# Mutating a minibinder against a Rhodospirillales host attachment protein

The target was a host attachment protein from Rhodospirillales, or possibly one domain of it.

Target sequence: MRTSETWICLADGDRAQFYHCESPGYAVEPVMGFGLPQGARTFAGRLAAQLDRAARDSLFNTLVLVGPHAVLMAVEEEMAPGTRARVVGEVERDLCGRSPRELEAHLGMVLRH

Starting minibinder: SRERNRKIFELFSDVYLDLYKDGEITKEEIEKLMEKLISAVASSPSMYKRFKYVFKNKLEELE

Predicted starting complex, target first:
């Protein structure tokens, strides 16, 4: 059985933080992040494009998006259909800056899919 | 894997370079971001040097 790679994208409208979780095991580990200085629309487009590229490169099988409702909707609007289809969880909480263990606690049920 | 880490490096370095090109981050900021990225994805000292070389060349192409 091949391992499955879930990416967790925490987005607050100004920055994105990426973590991954590889099944089996489900330990959350950091990947990278970036910040953008302006507006949700510009941020959403850049983030969506980055997620589209990561999907095309097979860096994740499934995706969990975490952030304010308006930010998540804007990012999902900009995603390619294939990328959007990989979203298995949408958590409307601002968890940027939380530790990997805190993320595991908040996201446990979503990550176990 | 080595190939996966290279893809992650390319994905994030391209975003950071675009932000720098667009004037959204300073040279000091992109250097800090790239050091963090390279440290996260380089599995060996030789890979670390290789990723730094790639970054340096890409940065020079913008200047």
């Amino acid at each position: 059985m091949r391992t499955s790679e879930t990416w967790i994208c925490l987005a607050d409208g100004d920055r994105a933080q990426f973590y991954h979780c590889e099944s089996p095991g489900y330990a959350v580990e950091p990947v990278m992040g970036f910040g953008l200085p302006q507006g949700a629309r510009t941020f959403a487009g850049r983030l969506a494009a980055q997620l589209d590229r990561a999907a095309r490169d097979s860096l994740f099988n499934t995706l969990v998006l975490v952030g304010p409702h308006a930010v998540l909707m804007a990012v999902e609007e900009e995603m390619a259909p294939g990328t959007r289809a990989r979203v298995v969880g949408e958590v409307e909480r601002d968890l940027c800056g939380r530790s990997p263990r805190e993320l595991e606690a908040h996201l446990g049920m979503v990550l176990r899919h | 894997s080595r190939e996966r880490n290279r893809k992650i490096f390319e994905l994030f370095s391209d975003v950071y370079l675009d932000l720098y090109k667009d004037g959204e981050i300073t040279k000091e900021e992109i250097e800090k971001l790239m050091e963090k990225l390279i440290s996260a994805v380089a599995s060996s000292p030789s890979m670390y040097k290789r990723f730094k070389y790639v970054f340096k060349n890409k940065l020079e192409e913008l200047e």

All structures and binding outcomes here were computed predictions, and none was checked by experiment.

Trial 1. With L11->Y and L37->V, the binder was predicted to bind far more weakly than the starting design, which served as the reference. Binder L11 had rested against target W7, Q50 and R53, and binder L37 against target M32. The variant could not be placed reliably. A bulky tyrosine may have crowded the first site, or a short valine may have fallen away from the second, but the effects could not be separated.

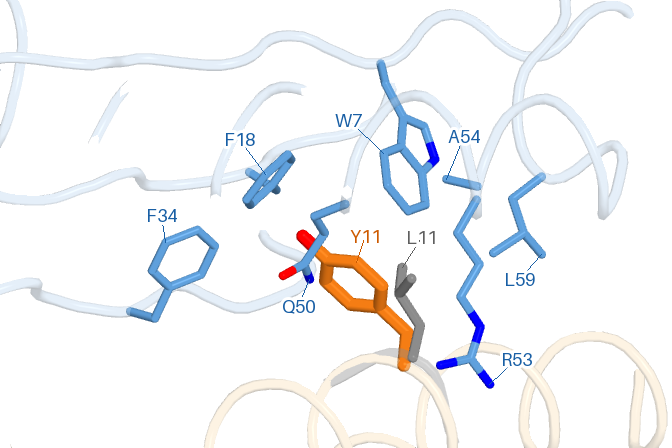
L11->Y overlaid on the reference pose near target W7, Q50 and R53, with the old side chain gray, the new one orange and target residues blue. Each close-up shows one of several predicted models, with close polar atoms joined by dashes; the text counts only contacts that most of the models share.

Trial 2. The pair L19->Y and L37->Y underperformed in silico, so the reference stood. Binder L19 had lain against target L36 and R46, and binder L37 against target M32. The variant's position was too uncertain to read new contacts. Rigid rings may have fitted less well than leucine, though neither mutation could be blamed individually.

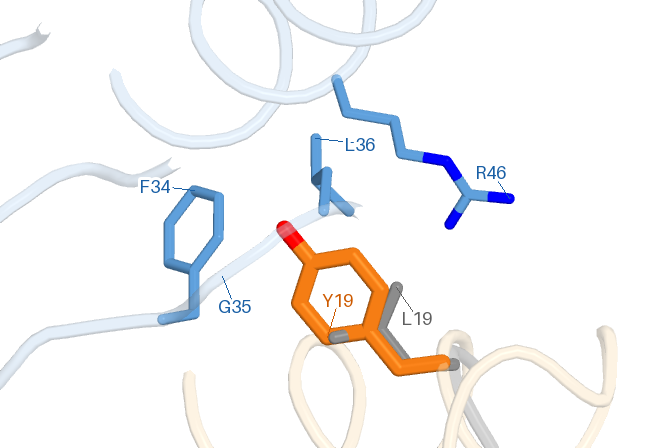
L19->Y overlaid on the reference pose near target F34, L36 and R46.

Trial 3. F12->W was expected to give a weaker binder and was not kept. Binder F12, in the first helix, had occupied a hydrophobic patch formed by target strand residues F18, V31, M32 and F34. No dependable arrangement emerged with tryptophan, suggesting that this version of the binder did not readily accommodate the larger ring.

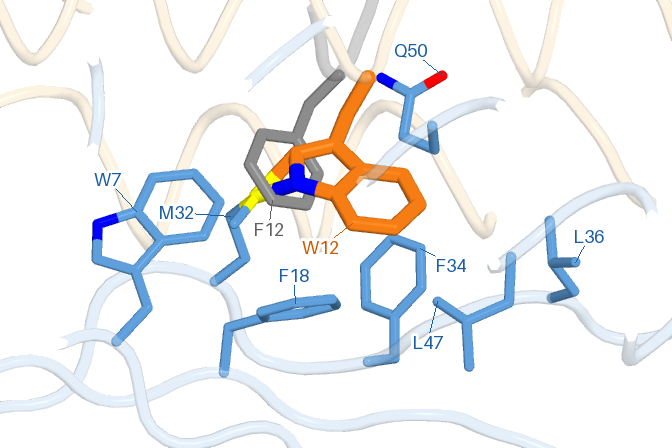
F12->W among target F18, M32, F34 and Q50.

Trial 4. Combining F12->S with Y16->I gave a design that underperformed badly in silico, and it was dropped. Serine offered little to cover the hydrophobic patch under binder F12. Isoleucine lacked the ring and hydroxyl of binder Y16, which had touched target F34 and hydrogen-bonded to the backbone of target G33. Either loss could have explained why the model found no reliable placement.

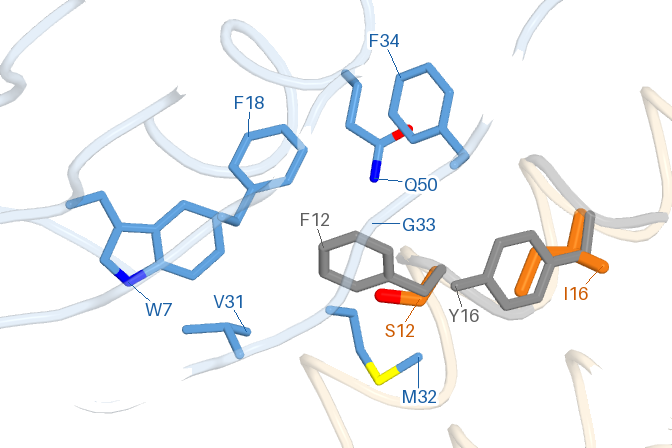
F12->S and Y16->I overlaid on the reference pose near target F18, M32, G33 and F34.

Trial 5. After I8->D, the binder was predicted to bind much more weakly, leaving the reference unchanged. Binder I8 had made a nonpolar contact with L59 in a target loop, and the variant had no trustworthy pose. Aspartate probably suited this spot poorly because a charge pressed against a leucine gives up water without gaining a partner.

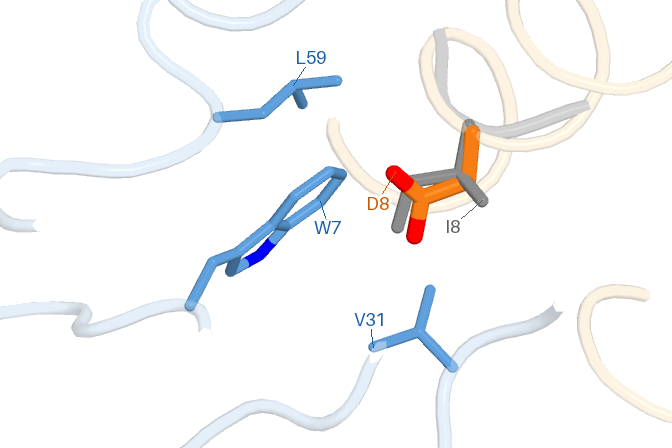
I8->D overlaid on the reference pose near target W7, V31 and L59.

Trial 6. E24->L outperformed the starting design in silico and became the reference. Position 24 lay in the binder's loop, where glutamate and leucine both touched target P37. The contacts therefore did not explain the gain, although a hydrophobic side chain was plausibly a better neighbor for the proline ring than a carboxylate.

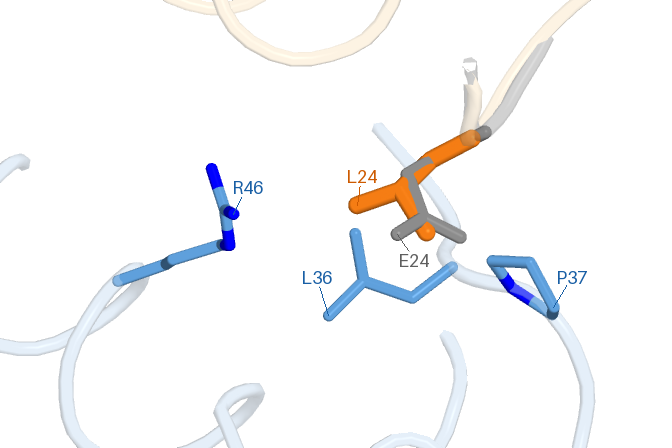
E24->L beside target L36, P37 and R46.

Trial 7. The mutation Y16->K was expected to make a far weaker binder and was discarded. In the reference, binder Y16 lay against target M32 and F34 while hydrogen-bonding to the G33 backbone. With lysine, the complex could not be modelled with confidence. Lysine can donate hydrogen bonds, but its flexible, charged chain was probably a poor substitute for a flat ring on this strand.

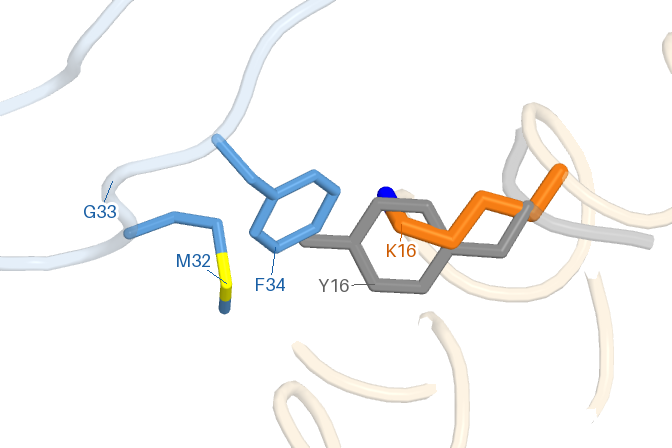
Y16->K beside target M32, G33 and F34.

Trial 8. With V15->F, the design was predicted to bind more tightly, and it replaced the reference. Binder V15, in the first helix, had reached only target Q50. Phenylalanine kept that contact and extended to target F34 and R46, bridging a strand and a helix. The added coverage apparently outweighed the loss of contacts between binder K7 and target D57 and between binder Y16 and target F34.

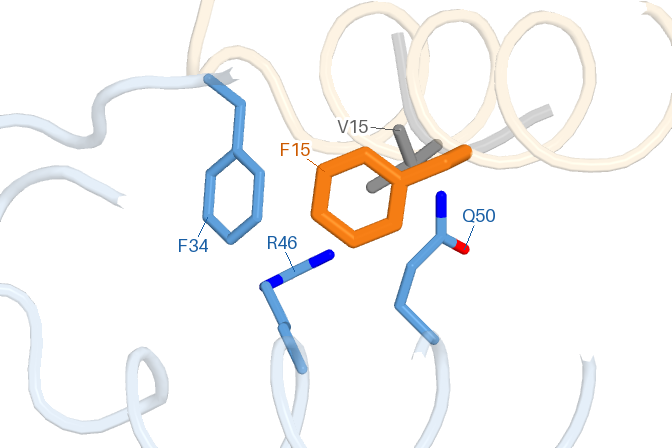
V15->F among target F34, R46 and Q50.

Trial 9. F12->W, now made alongside L24 and F15, outperformed the reference in silico and was carried forward. Like phenylalanine, the tryptophan touched target F18 and M32, but it traded V31 for Q50. Binder K7 lost a hydrogen bond to the backbone of target D57, and binder D14 lost its salt bridge to target R53. The same mutation had underperformed in trial 3, so its value evidently depended on context. The neighboring F15 may have helped seat the larger ring, though L24 was also new.

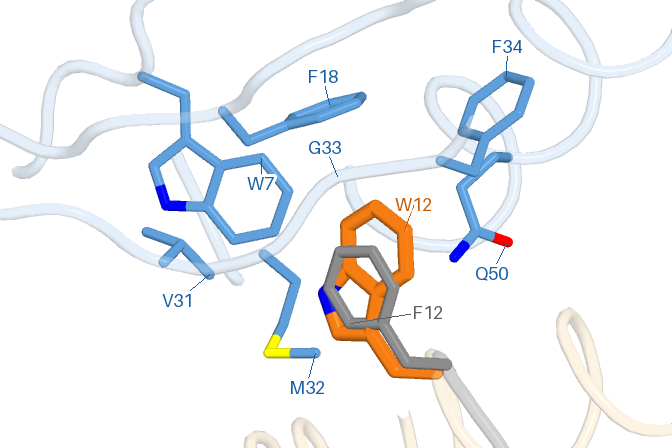
F12->W among target F18, V31, M32 and Q50.

Trial 10. D18->S was predicted to bind about as tightly as the reference and was not adopted. Both aspartate and serine at this binder position only grazed target R46, suggesting that the charge contributed little. The salt bridge from binder D14 to target R53 returned, while a hydrogen bond from the backbone of binder L11 to target Q50 disappeared.

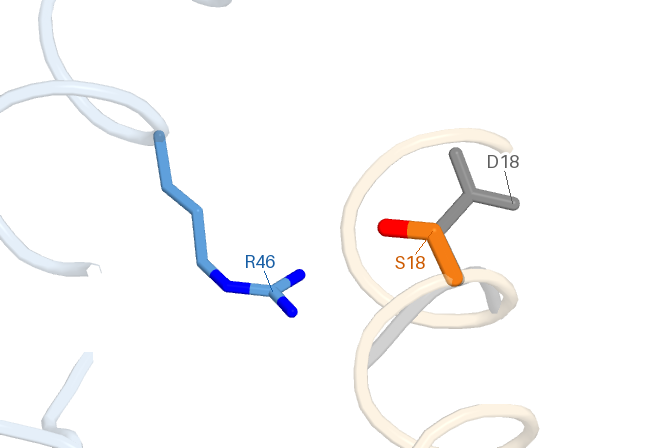
D18->S near target R46.

Trial 11. Together, K7->Y and W12->F were expected to yield a much weaker binder, and the reference was retained. Binder Y7 sat more fully against target D57 and L59 than lysine had, but F12 fell short of target Q50. Binder Y16 and K36 also lost touch with target M32, and binder L24 with target L36. New contacts, including the D14 salt bridge to target R53, did not compensate. Trial 9 suggested that losing tryptophan was part of the cost, but Y7 was never tested alone.

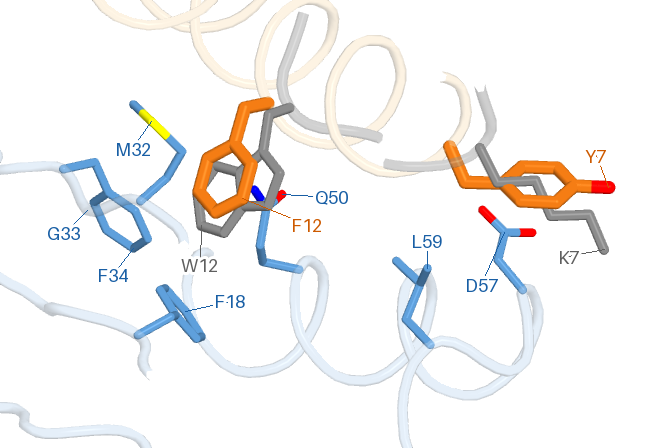
W12->F and K7->Y with target F18, M32, Q50, D57 and L59.

Trial 12. The design carrying M34->A and A40->R was predicted to bind more tightly and became the reference. Both sites lay in the binder's second helix, and neither methionine nor alanine at position 34 held a steady target contact. Binder A40 had none either, whereas the long arginine hydrogen-bonded to the backbone of target V31. Binder W12 also gained target G33, while the L11 backbone lost its bond to target Q50. The arginine was the likelier source of the gain, but it was not isolated.

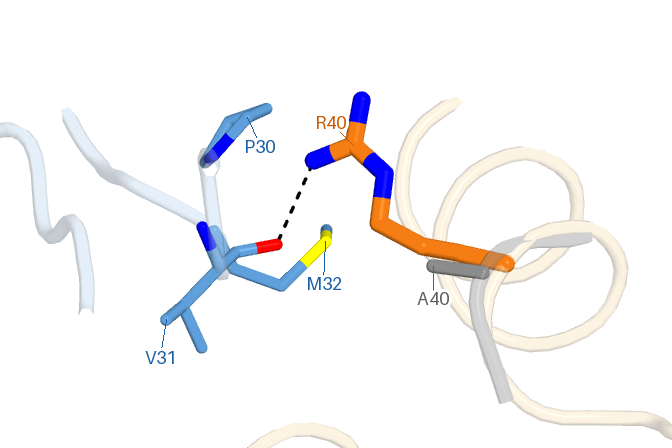
A40->R beside target P30, V31 and M32.

Trial 13. I8->V performed on a par with the reference in silico, so isoleucine stayed. Binder V8 preserved the contact with target L59. Taken with the aspartate of trial 5, this suggested that nonpolar character mattered more here than exact size.

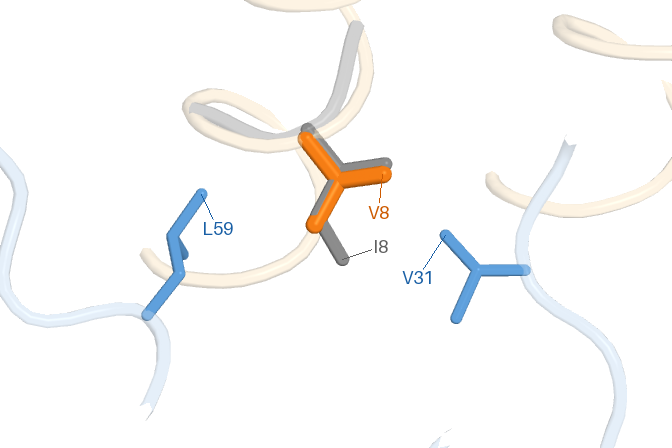
I8->V near target V31 and L59.

Trial 14. Y16->V underperformed severely in silico and was set aside. Binder Y16 had lain against target M32 and bonded to the G33 backbone, whereas valine scarcely reached M32 and made no such bond. Binder W12 lost target G33 and binder K36 lost target M32, although the L11 backbone bond to target Q50 returned. With trial 7, this implied that neither hydrophobicity nor a hydrogen-bond donor alone could replace tyrosine.

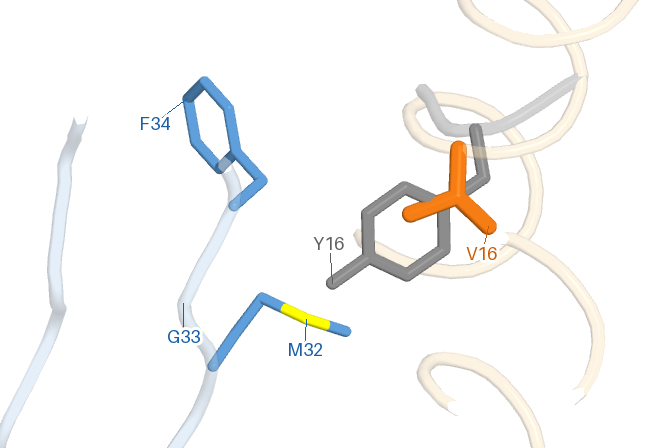
Y16->V beside target M32, G33 and F34.

Trial 15. With R4->Y, the design was expected to be neither a stronger nor a weaker binder, and the reference stood. Binder R4, early in the first helix, had formed a salt bridge with target E5 and a hydrogen bond to the backbone of target L59. Tyrosine still touched L59 but hydrogen-bonded to target E5 and W7 instead, while binder I8 gained target W7 and V31. One set of interactions seemed to substitute for the other.

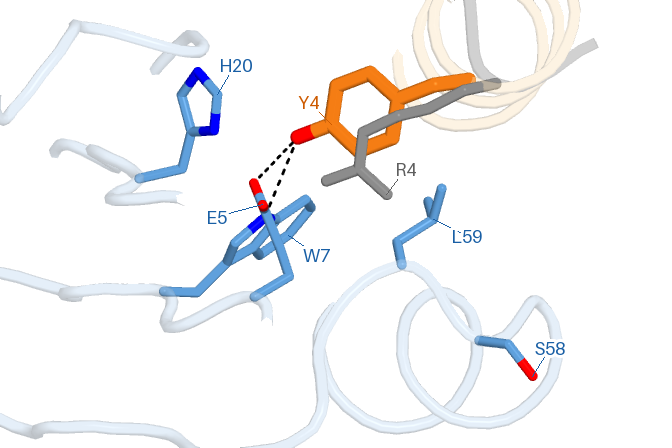
R4->Y near target E5, W7 and L59.

Trial 16. The double mutation W12->F and R40->A was predicted to bind more weakly and was not kept. Binder F12 touched target F18, V31 and M32 but lacked tryptophan's reach to G33, F34 and Q50. Binder A40 could not make arginine's bond to the target V31 backbone, and binder L24 slipped off target L36. The D14 salt bridge to target R53 reappeared without rescuing the design, and the two mutations' shares of the loss remained unknown.

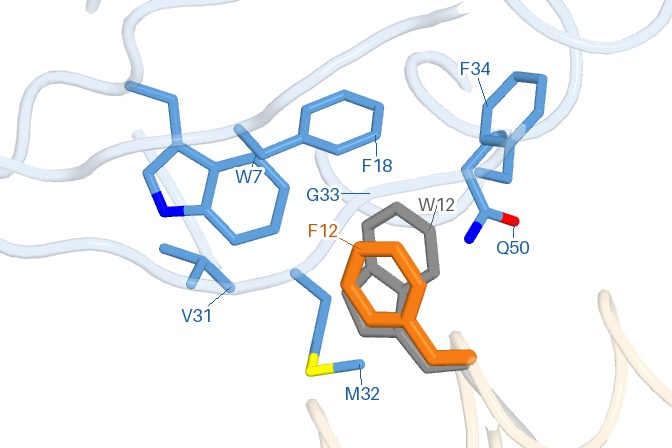
W12->F among target F18, V31, M32, F34 and Q50.

Trial 17. W12->Y with L37->M was expected to be a far weaker binder, so the reference was unchanged. Binder Y12 kept target F18 and M32 and hydrogen-bonded to the M32 backbone, but gave up G33, F34 and Q50. Binder M37 touched target M32 just as leucine had. Elsewhere, binder Y16 lost both M32 and its bond to G33, and binder R4 lay less closely against target E5, while D14 regained target R53. Tyrosine at position 12 may have displaced Y16, though the methionine could not be ruled out.

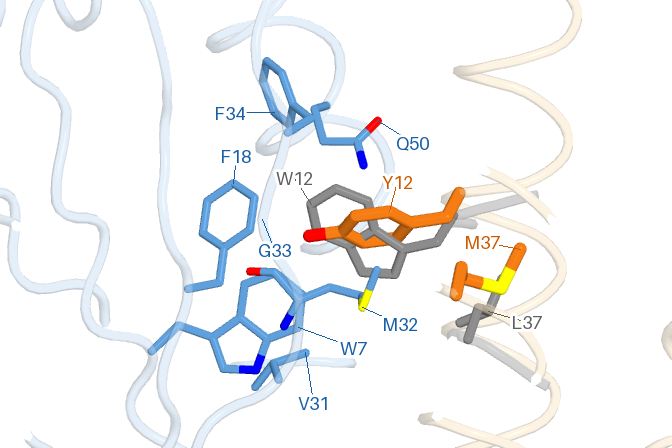
W12->Y and L37->M with target F18, M32, G33, F34 and Q50.

The best design overall came from trial 12 and carried F12->W, V15->F, E24->L, M34->A and A40->R. It was predicted to bind far more tightly than the starting design, with a confidently modelled interface.

Final minibinder: SRERNRKIFELWSDFYLDLYKDGLITKEEIEKLAEKLISRVASSPSMYKRFKYVFKNKLEELE

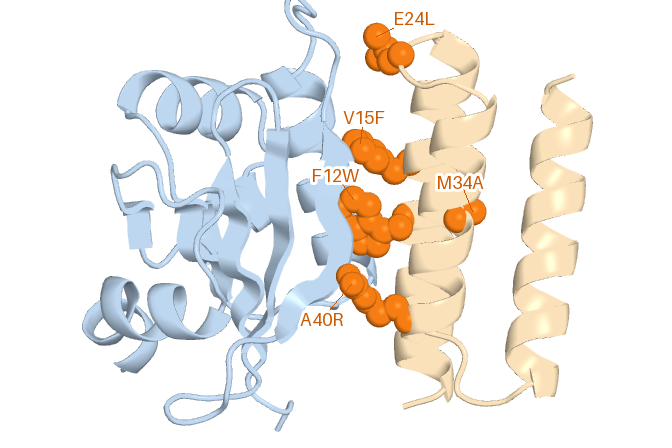
The final complex, with the target pale blue, the binder pale orange and side chains that differ from the start as orange spheres.

For this target, the predictions favored an aromatic center on the binder's first helix. Tryptophan at position 12 spanned target F18, M32, G33, F34 and Q50, though it helped only once F15 and L24 were present. Phenylalanine at 15 covered target F34, R46 and Q50, and tyrosine at 16 combined contact with target M32 and a hydrogen bond to the G33 backbone.

Around that center, they favored nonpolar side chains on the binder: isoleucine or valine at 8 against target L59, and leucine at 24 against target L36 and P37. Leucines at 11, 19 and 37 also lined the interface, but were only ever replaced in paired mutations. Arginine at 40, introduced with A34, reached the target V31 backbone, and binder D22 kept an untested salt bridge to target R46. Positions 4 and 18 tolerated the substitutions tried.

The predictions argued against aspartate at binder position 8, replacing Y16, or shrinking W12 once its neighbors were in place. They also gave no reason to trade aromatic coverage for the salt bridge between binder D14 and target R53, which returned in several variants without improving any of them.